Review of a minibinder against the ribonuclease P protein component

The binder covered an exposed stretch of β-sheet and its flanking helices on the ribonuclease P protein component from Actinomycetes, a surface of hydrophobic side chains bordered by arginines and lysines. All structures and binding outcomes here were computed predictions, not measurements.

Target sequence: MRRSADFQQTVRRGARGGRDTLVVHLTTSTDPGPPVVGLVVSRAVGNAVTRNRVKRRLRALVTARLGDVPDGSLLVVRAQPAAARSSSGELGRDLDRALTTARRRLTGRDEHRAPA

Starting binder, 70 residues: QNYGEPVEVDLTGVESPEEAVEKAREKAGDRPNVIYFPTPEPEEDSEEALERFFEYLEAIREYRRELAAQ

This is the structural model for those sequences.
């Protein structure tokens, strides 16, 4: 069974966009259909009540932005510990910026190197 | 694109990509234009747990691709 090699190949072809409250992993394809979205909210974020709140906020924020997620994409949004203390507005701004970074890395990675 | 309401897929206790696809089918049926939010997420950020989570999501995406090809 060959599972780890396929996973690593998929992650390497994707792009990452990181911010203070969350990290986005985006992998695209030319296939039709809606994106598949995964949310990762681990114990590092908080207790179950906190994790459920962050998950619900992220679900709503991603749903509102599905027009910015390419068809056939696999999108994973991973909450950072700071998400537990952040407003929905802060999470939304970080999500927008992370998605923009990931999309740029998928479409124009060769000619621009943004300064750190 | 207008894909309808997102569908949540409960991956609790899932041990294989095939089981993840079964859970997706139970929730969404054969509707290939439904967005999936697979839950619950891994409890920890271990590389192994994240790899399995990505594997399940990829399997669900492949399942939807097969439906769309009909």
């Amino acid at each position: 069974m060959r599972r780890s090699a396929d996973f690593q190949q998929t992650v390497r072809r994707g792009a990452r966009g990181g911010r203070d409250t969350l990290v986005v992993h985006l992998t695209t394809s030319t296939d039709p259909g809606p994106p598949v979205v995964g949310l990762v909210v681990s114990r590092a974020v908080g207790n179950a009540v906190t994790r459920n709140r962050v998950k619900r906020r992220l679900r709503a924020l991603v749903t509102a932005r599905l027009g910015d997620v390419p068809d056939g994409s696999l999108l994973v949004v991973r909450a950072q510990p700071a998400a537990a203390r952040s407003s929905s507005g802060e999470l939304g701004r970080d999500l927008d910026r992370a998605l923009t970074t990931a999309r740029r890395r998928l479409t124009g990675r060769d000619e621009h190197r943004a300064p750190a | 694109q207008n894909y309808g309401e997102p569908v949540e897929v409960d991956l609790t206790g899932v041990e294989s990509p095939e089981e993840a696809v079964e859970k997706a089918r139970e929730k969404a049926g054969d509707r290939p234009n439904v967005i999936y939010f697979p839950t619950p997420e891994p409890e920890e950020d271990s590389e192994e747990a994240l790899e399995r989570f990505f594997e399940y999501l990829e399997a669900i995406r492949e399942y939807r691709r097969e439906l769309a090809a009909q």

At the start, the binder's second strand made a backbone hydrogen bond from Tyr36 to target Val37, and its second helix laid Phe53, Phe54 and Leu57 across the sheet. Each step changed the best design so far, called the reference, and was compared with it.

F54I was expected to leave the complex about as stable as before. Binder Phe54 had reached target Phe7, Val11, His25 and Val76, whereas isoleucine only grazed Val76. The binder also moved, with its Ile35 taking over the backbone bond to target Val37, which may have offset the loss. The reference kept phenylalanine.

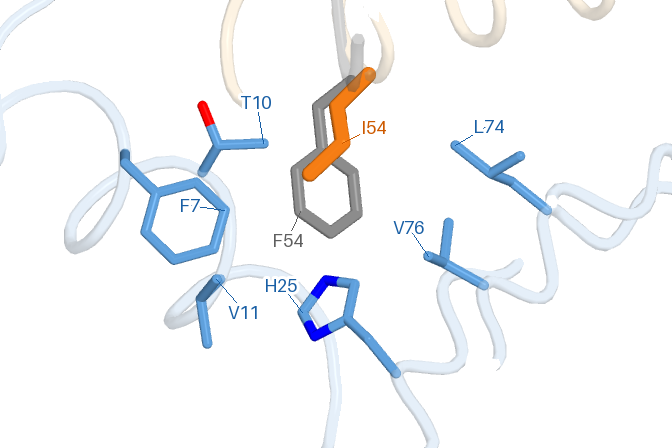
F54I near target Phe7, Val11, His25 and Val76, with the old side chain gray, the new one orange and target residues blue. In every panel, a dashed line is a polar contact in that particular model; the description keeps to bonds found in a majority of the models.

With E41D, predicted binding went up. In the loop after the binder's second strand, Glu41 had formed a salt bridge with target Lys55, while the shorter aspartate only brushed target Arg43. The contacts did not explain the gain. This design became the reference.

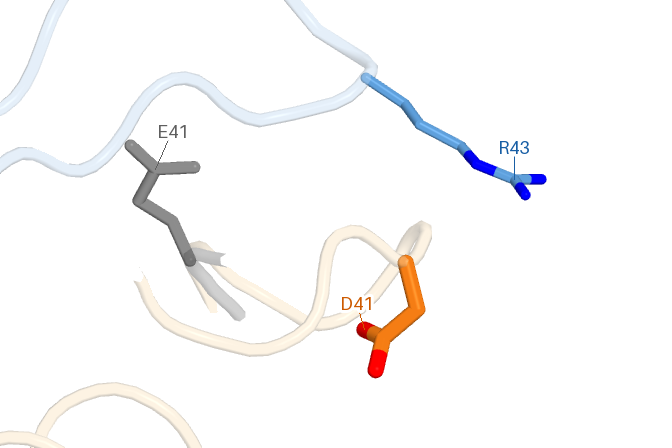
E41D beside target Arg43, with the old binder overlaid on the new pose.

F37W, as modeled, appeared to impair binding and was dropped. Phe37, on the binder's second strand, had rested against target Leu39 and Lys55. Tryptophan scarcely reached Leu39, and binder Pro6 and Glu8 lost their packing against target Arg59, suggesting that the larger ring fitted poorly.

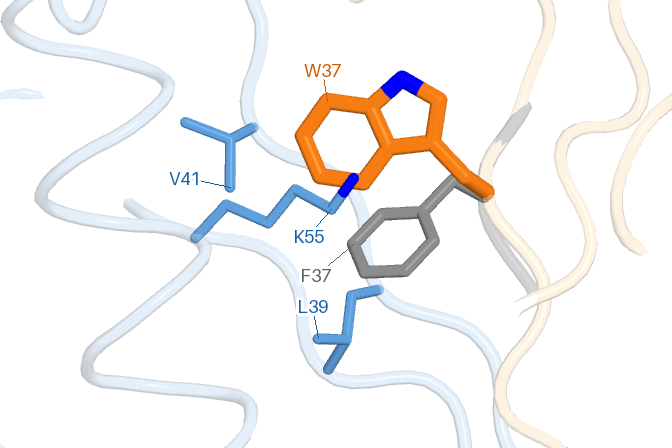
F37W with target Leu39, Val41 and Lys55.

P6E brought a predicted loss in affinity and was set aside. Pro6, in an early binder loop, had lain against target Arg59 and Thr63, with a backbone hydrogen bond to Arg59. Glutamate hydrogen-bonded to Thr63 but gave up Arg59 despite its opposite charge, perhaps because proline had shaped the loop for that contact.

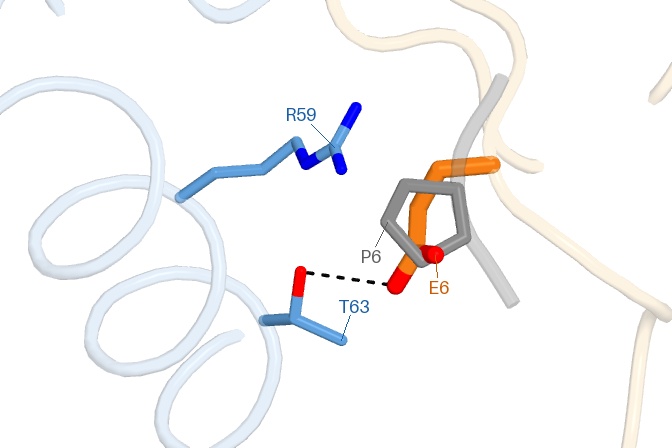
P6E with target Arg59 and Thr63.

The E44N variant's computed binding was judged worse, so the reference stood. Binder loop residue Glu44 had only skimmed target Ser42, and asparagine found no lasting partner. The binder shifted and lost packing against target Arg59 and Val37. Removing a negative charge near a basic surface may have contributed.

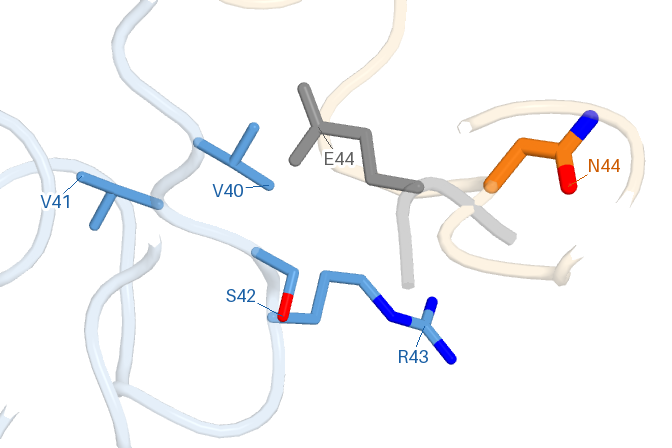
E44N near target Val40, Val41, Ser42 and Arg43.

For N33W, the prediction was unfavorable, and asparagine stayed. In the loop before the binder's second strand, Asn33 had lightly touched target Leu66, while tryptophan made no consistent contact. So small a difference in contacts left the loss unexplained.

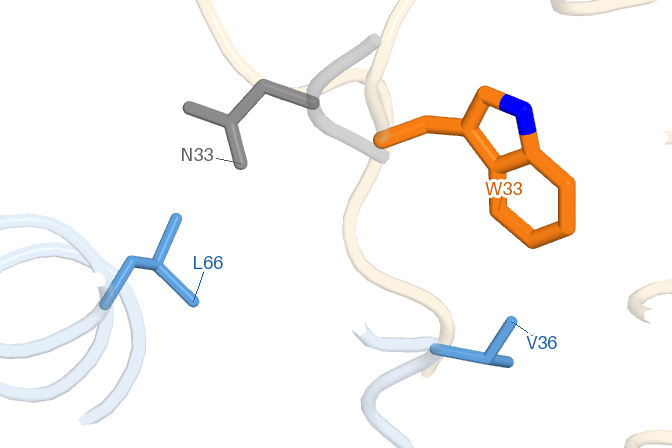
N33W near target Val36 and Leu66.

I35D/E51I was expected to leave the complex's strength essentially unchanged and was not kept. Binder loop residue Ile35 had contacted target Val37, Leu39 and Arg59, but aspartate only grazed target Pro34 and Leu66. On the binder's second helix, position 51 traded target Val11 for Gln8. The binder resettled and its Glu8 gained a salt bridge to target Lys55, so gains and losses may have canceled.

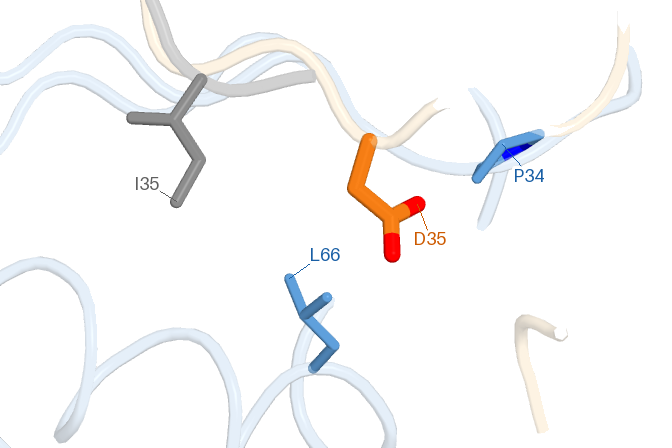
I35D near target Pro34 and Leu66, with the old binder overlaid on the new pose.

With P38G/P40L, predicted binding rose. On the binder's second strand, Pro38 had leaned on target Val40 and Pro40 had just reached target Arg43. Gly38 now made backbone hydrogen bonds with target Val37 and Leu39, while Leu40 made them with target Leu39 and Val41 and sat against Val40. Proline has no amide hydrogen to donate and restricts the backbone, so its removal probably let the strand pair more fully with the target's sheet. Neither change was tested alone, and both entered the reference.

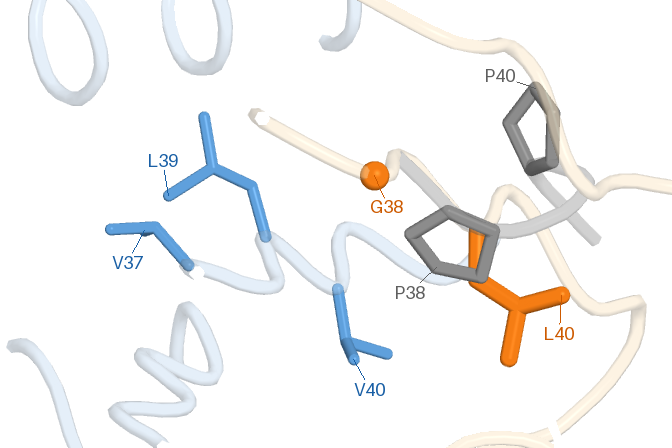
P38G/P40L with target Val37, Leu39 and Val40, the old binder overlaid on the new pose.

In the model, P42L appeared to leave binding unaffected. Either residue in this binder loop lay against target Val40 and Ser42 and bonded to the backbone of target Arg43. Leucine added a backbone bond to target Val41 without evident benefit, and proline stayed.

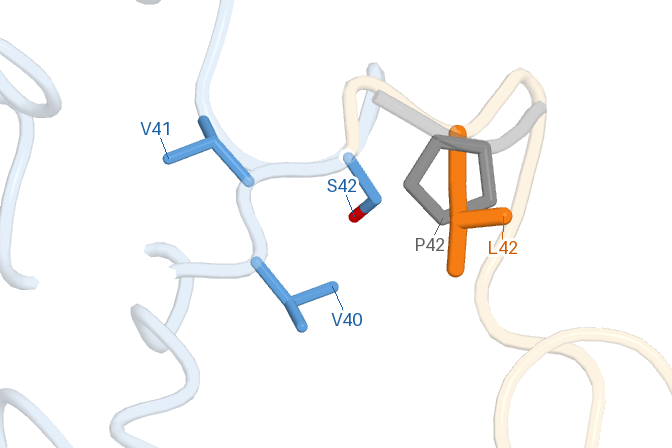
P42L with target Val40, Val41 and Ser42.

I35P/F54L produced a large predicted loss in affinity and was discarded. Binder Pro35 kept isoleucine's contacts with target Pro34 and Leu66, whereas binder position 54 left target His25 and Val76 for Phe7. Either a stiffened approach to the strand or the missing aromatic ring could have been responsible.

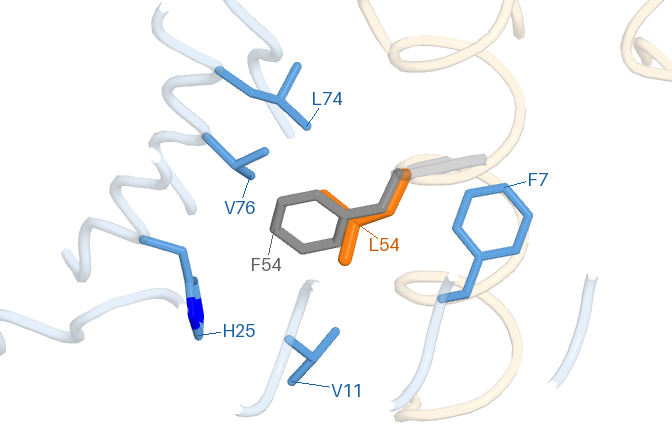
F54L among target Phe7, Val11, His25, Leu74 and Val76.

The I35V/L40P variant was judged worse in predicted binding and was not adopted. Binder Pro40 lost leucine's backbone bonds to target Leu39 and Val41. The binder moved, and its Val35 replaced Tyr36 as the backbone partner of target Val37. This was consistent with proline interrupting the strand pairing, though the step did not separate the changes.

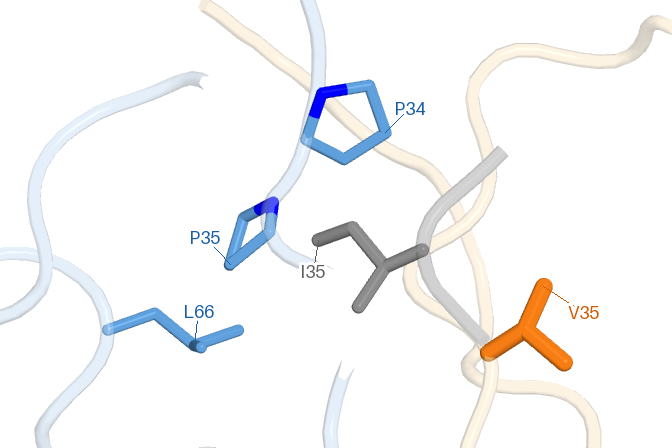
I35V near target Pro34, Pro35 and Leu66.

The computed verdict on L57R was strongly unfavorable, and leucine stayed. From the binder's second helix, Leu57 had covered target Val36, Gly38 and Leu74. Arginine retained only Val36 and reached to the backbone of target Gly72, while binder Phe53 lost target Leu39. The new hydrogen bond apparently could not repay the lost hydrophobic fit.

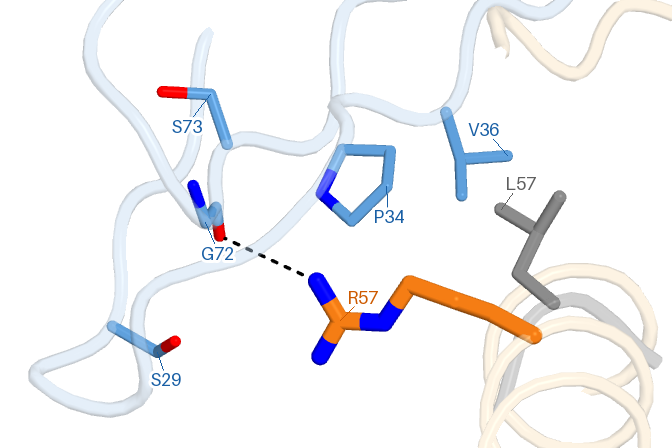
L57R near target Pro34, Val36 and Gly72, with the old binder overlaid on the new pose.

F37R/L40V was expected to weaken the complex greatly and was rejected. Binder Phe37 had nestled among target Val37, Leu39, Arg59 and Val62, whereas arginine lay near the like charge of target Lys55. Binder Val40 bonded to the backbone of target Arg43 in place of Leu39 and Val41, and the displaced binder lost its Tyr3 contacts. Repulsion, lost packing and altered strand pairing were all plausible causes.

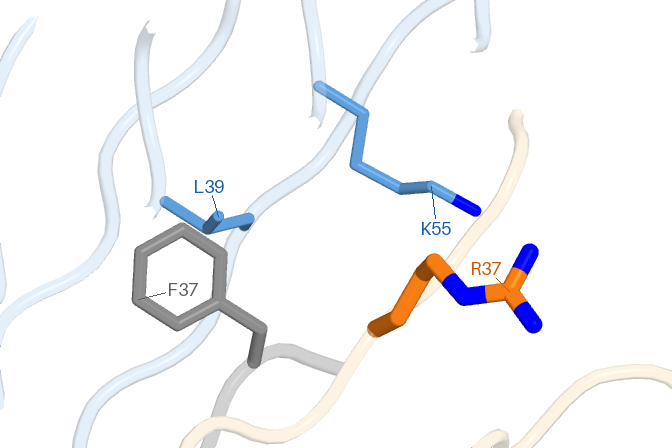
F37R with target Leu39 and Lys55, the old binder overlaid on the new pose.

With D41E, modeled binding went up, giving a new reference. Binder Asp41 had by now formed a salt bridge with target Arg51, and the longer glutamate bridged both Arg51 and Lys55. This reversed the earlier E41D, which had also been favored. The preferred length probably depended on the neighboring strand, which had since lost its prolines.

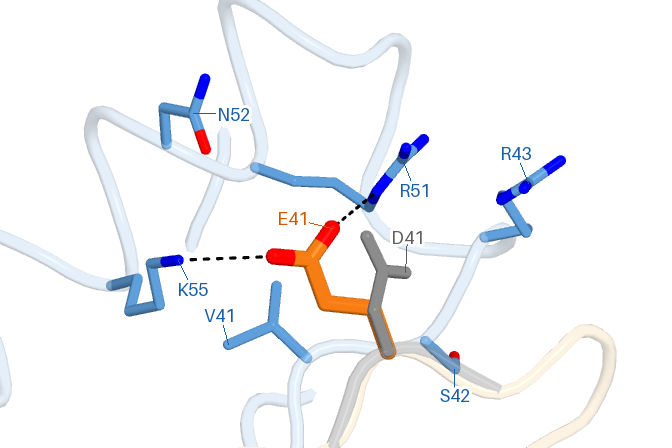
D41E with target Arg43, Arg51, Asn52 and Lys55.

E43R, as modeled, appeared to make no real difference to binding and was not carried forward. Binder loop residue Glu43 had formed a salt bridge with target Arg43, and the change put two positive charges together. Solvent exposure and side-chain flexibility may have softened the repulsion.

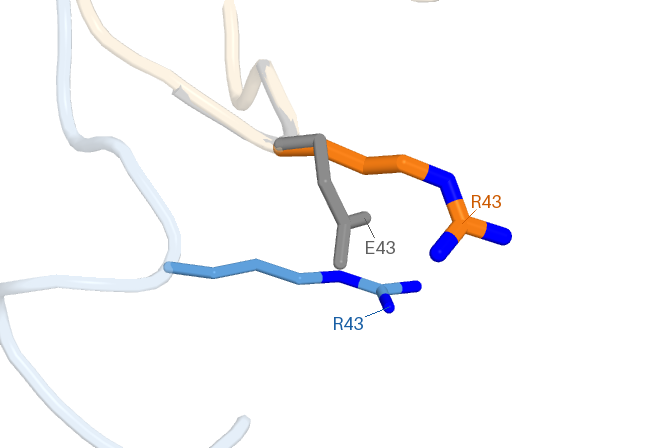
Binder change E43R beside target Arg43.

E43Q gave no appreciable change in predicted affinity, and glutamate remained. The binder's neutral glutamine lost the salt bridge and only skirted target Ser42, Arg43 and Ala44. Together with the arginine result, this suggested that the bridge contributed little.

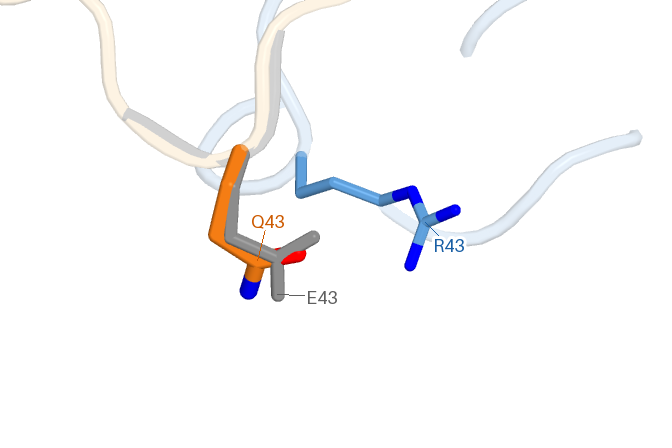
Binder change E43Q beside target Arg43.

The I35V variant's computed binding was judged equivalent, and the reference stood. The binder's valine met target Pro34 and Leu66 just as isoleucine had. That pointed to L40P as the likely cause of the I35V/L40P loss, although binder position 41 differed between the two comparisons.

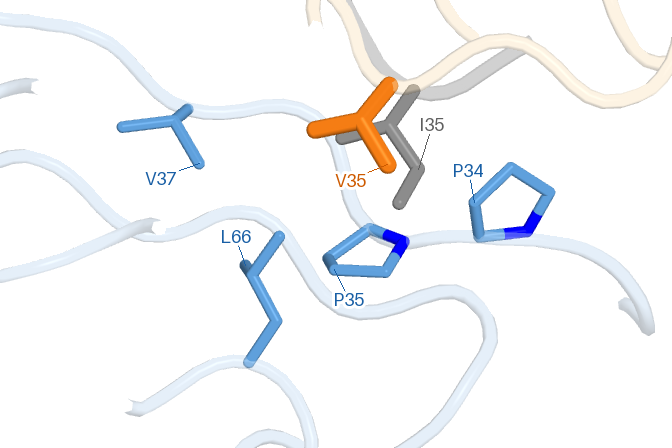
I35V with target Pro34, Pro35, Val37 and Leu66.

The best design overall was the reference left by D41E. Because position 41 had returned to glutamate, it differed from the start only by P38G/P40L, yet it was predicted to bind far better, with a confidently modeled interface.

Final binder: QNYGEPVEVDLTGVESPEEAVEKAREKAGDRPNVIYFGTLEPEEDSEEALERFFEYLEAIREYRRELAAQ

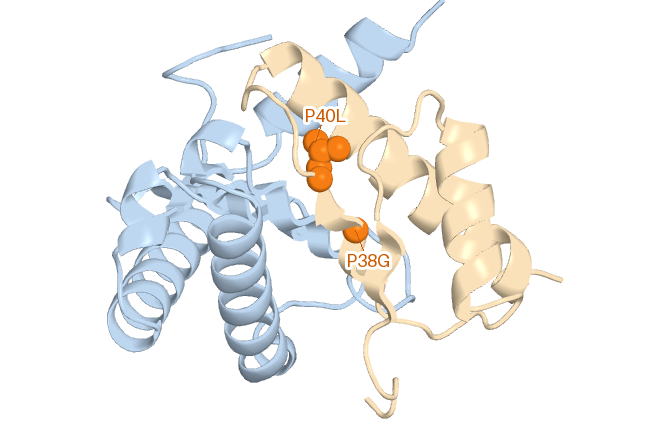
The final complex, with the target pale blue, the binder pale orange and the side chains changed by P38G/P40L as orange spheres.

Above all, the predictions favored a binder strand that paired its backbone with target Val37, Leu39 and Val41. Binder Tyr36, Gly38 and Leu40 supplied that pairing, and the prolines at 38 and 40 were best replaced. They also favored fitted hydrophobic side chains: phenylalanine at binder position 37, where tryptophan fared worse, and leucine at 57, where arginine fared far worse. Binder Phe53 and Phe54 covered the sheet too, though the former was never varied and the latter tolerated isoleucine early on. The pairs I35P/F54L and F37R/L40V were strongly disfavored.

Among the binder's polar positions, the predictions favored glutamate at 41, reaching target Arg51 and Lys55 once the strand was paired, and retention of Asn33 and Glu44. Binder Pro6 was also worth keeping. Binder positions 42 and 43 tolerated the changes tried, and 35 accepted valine, but none of these offered a predicted gain.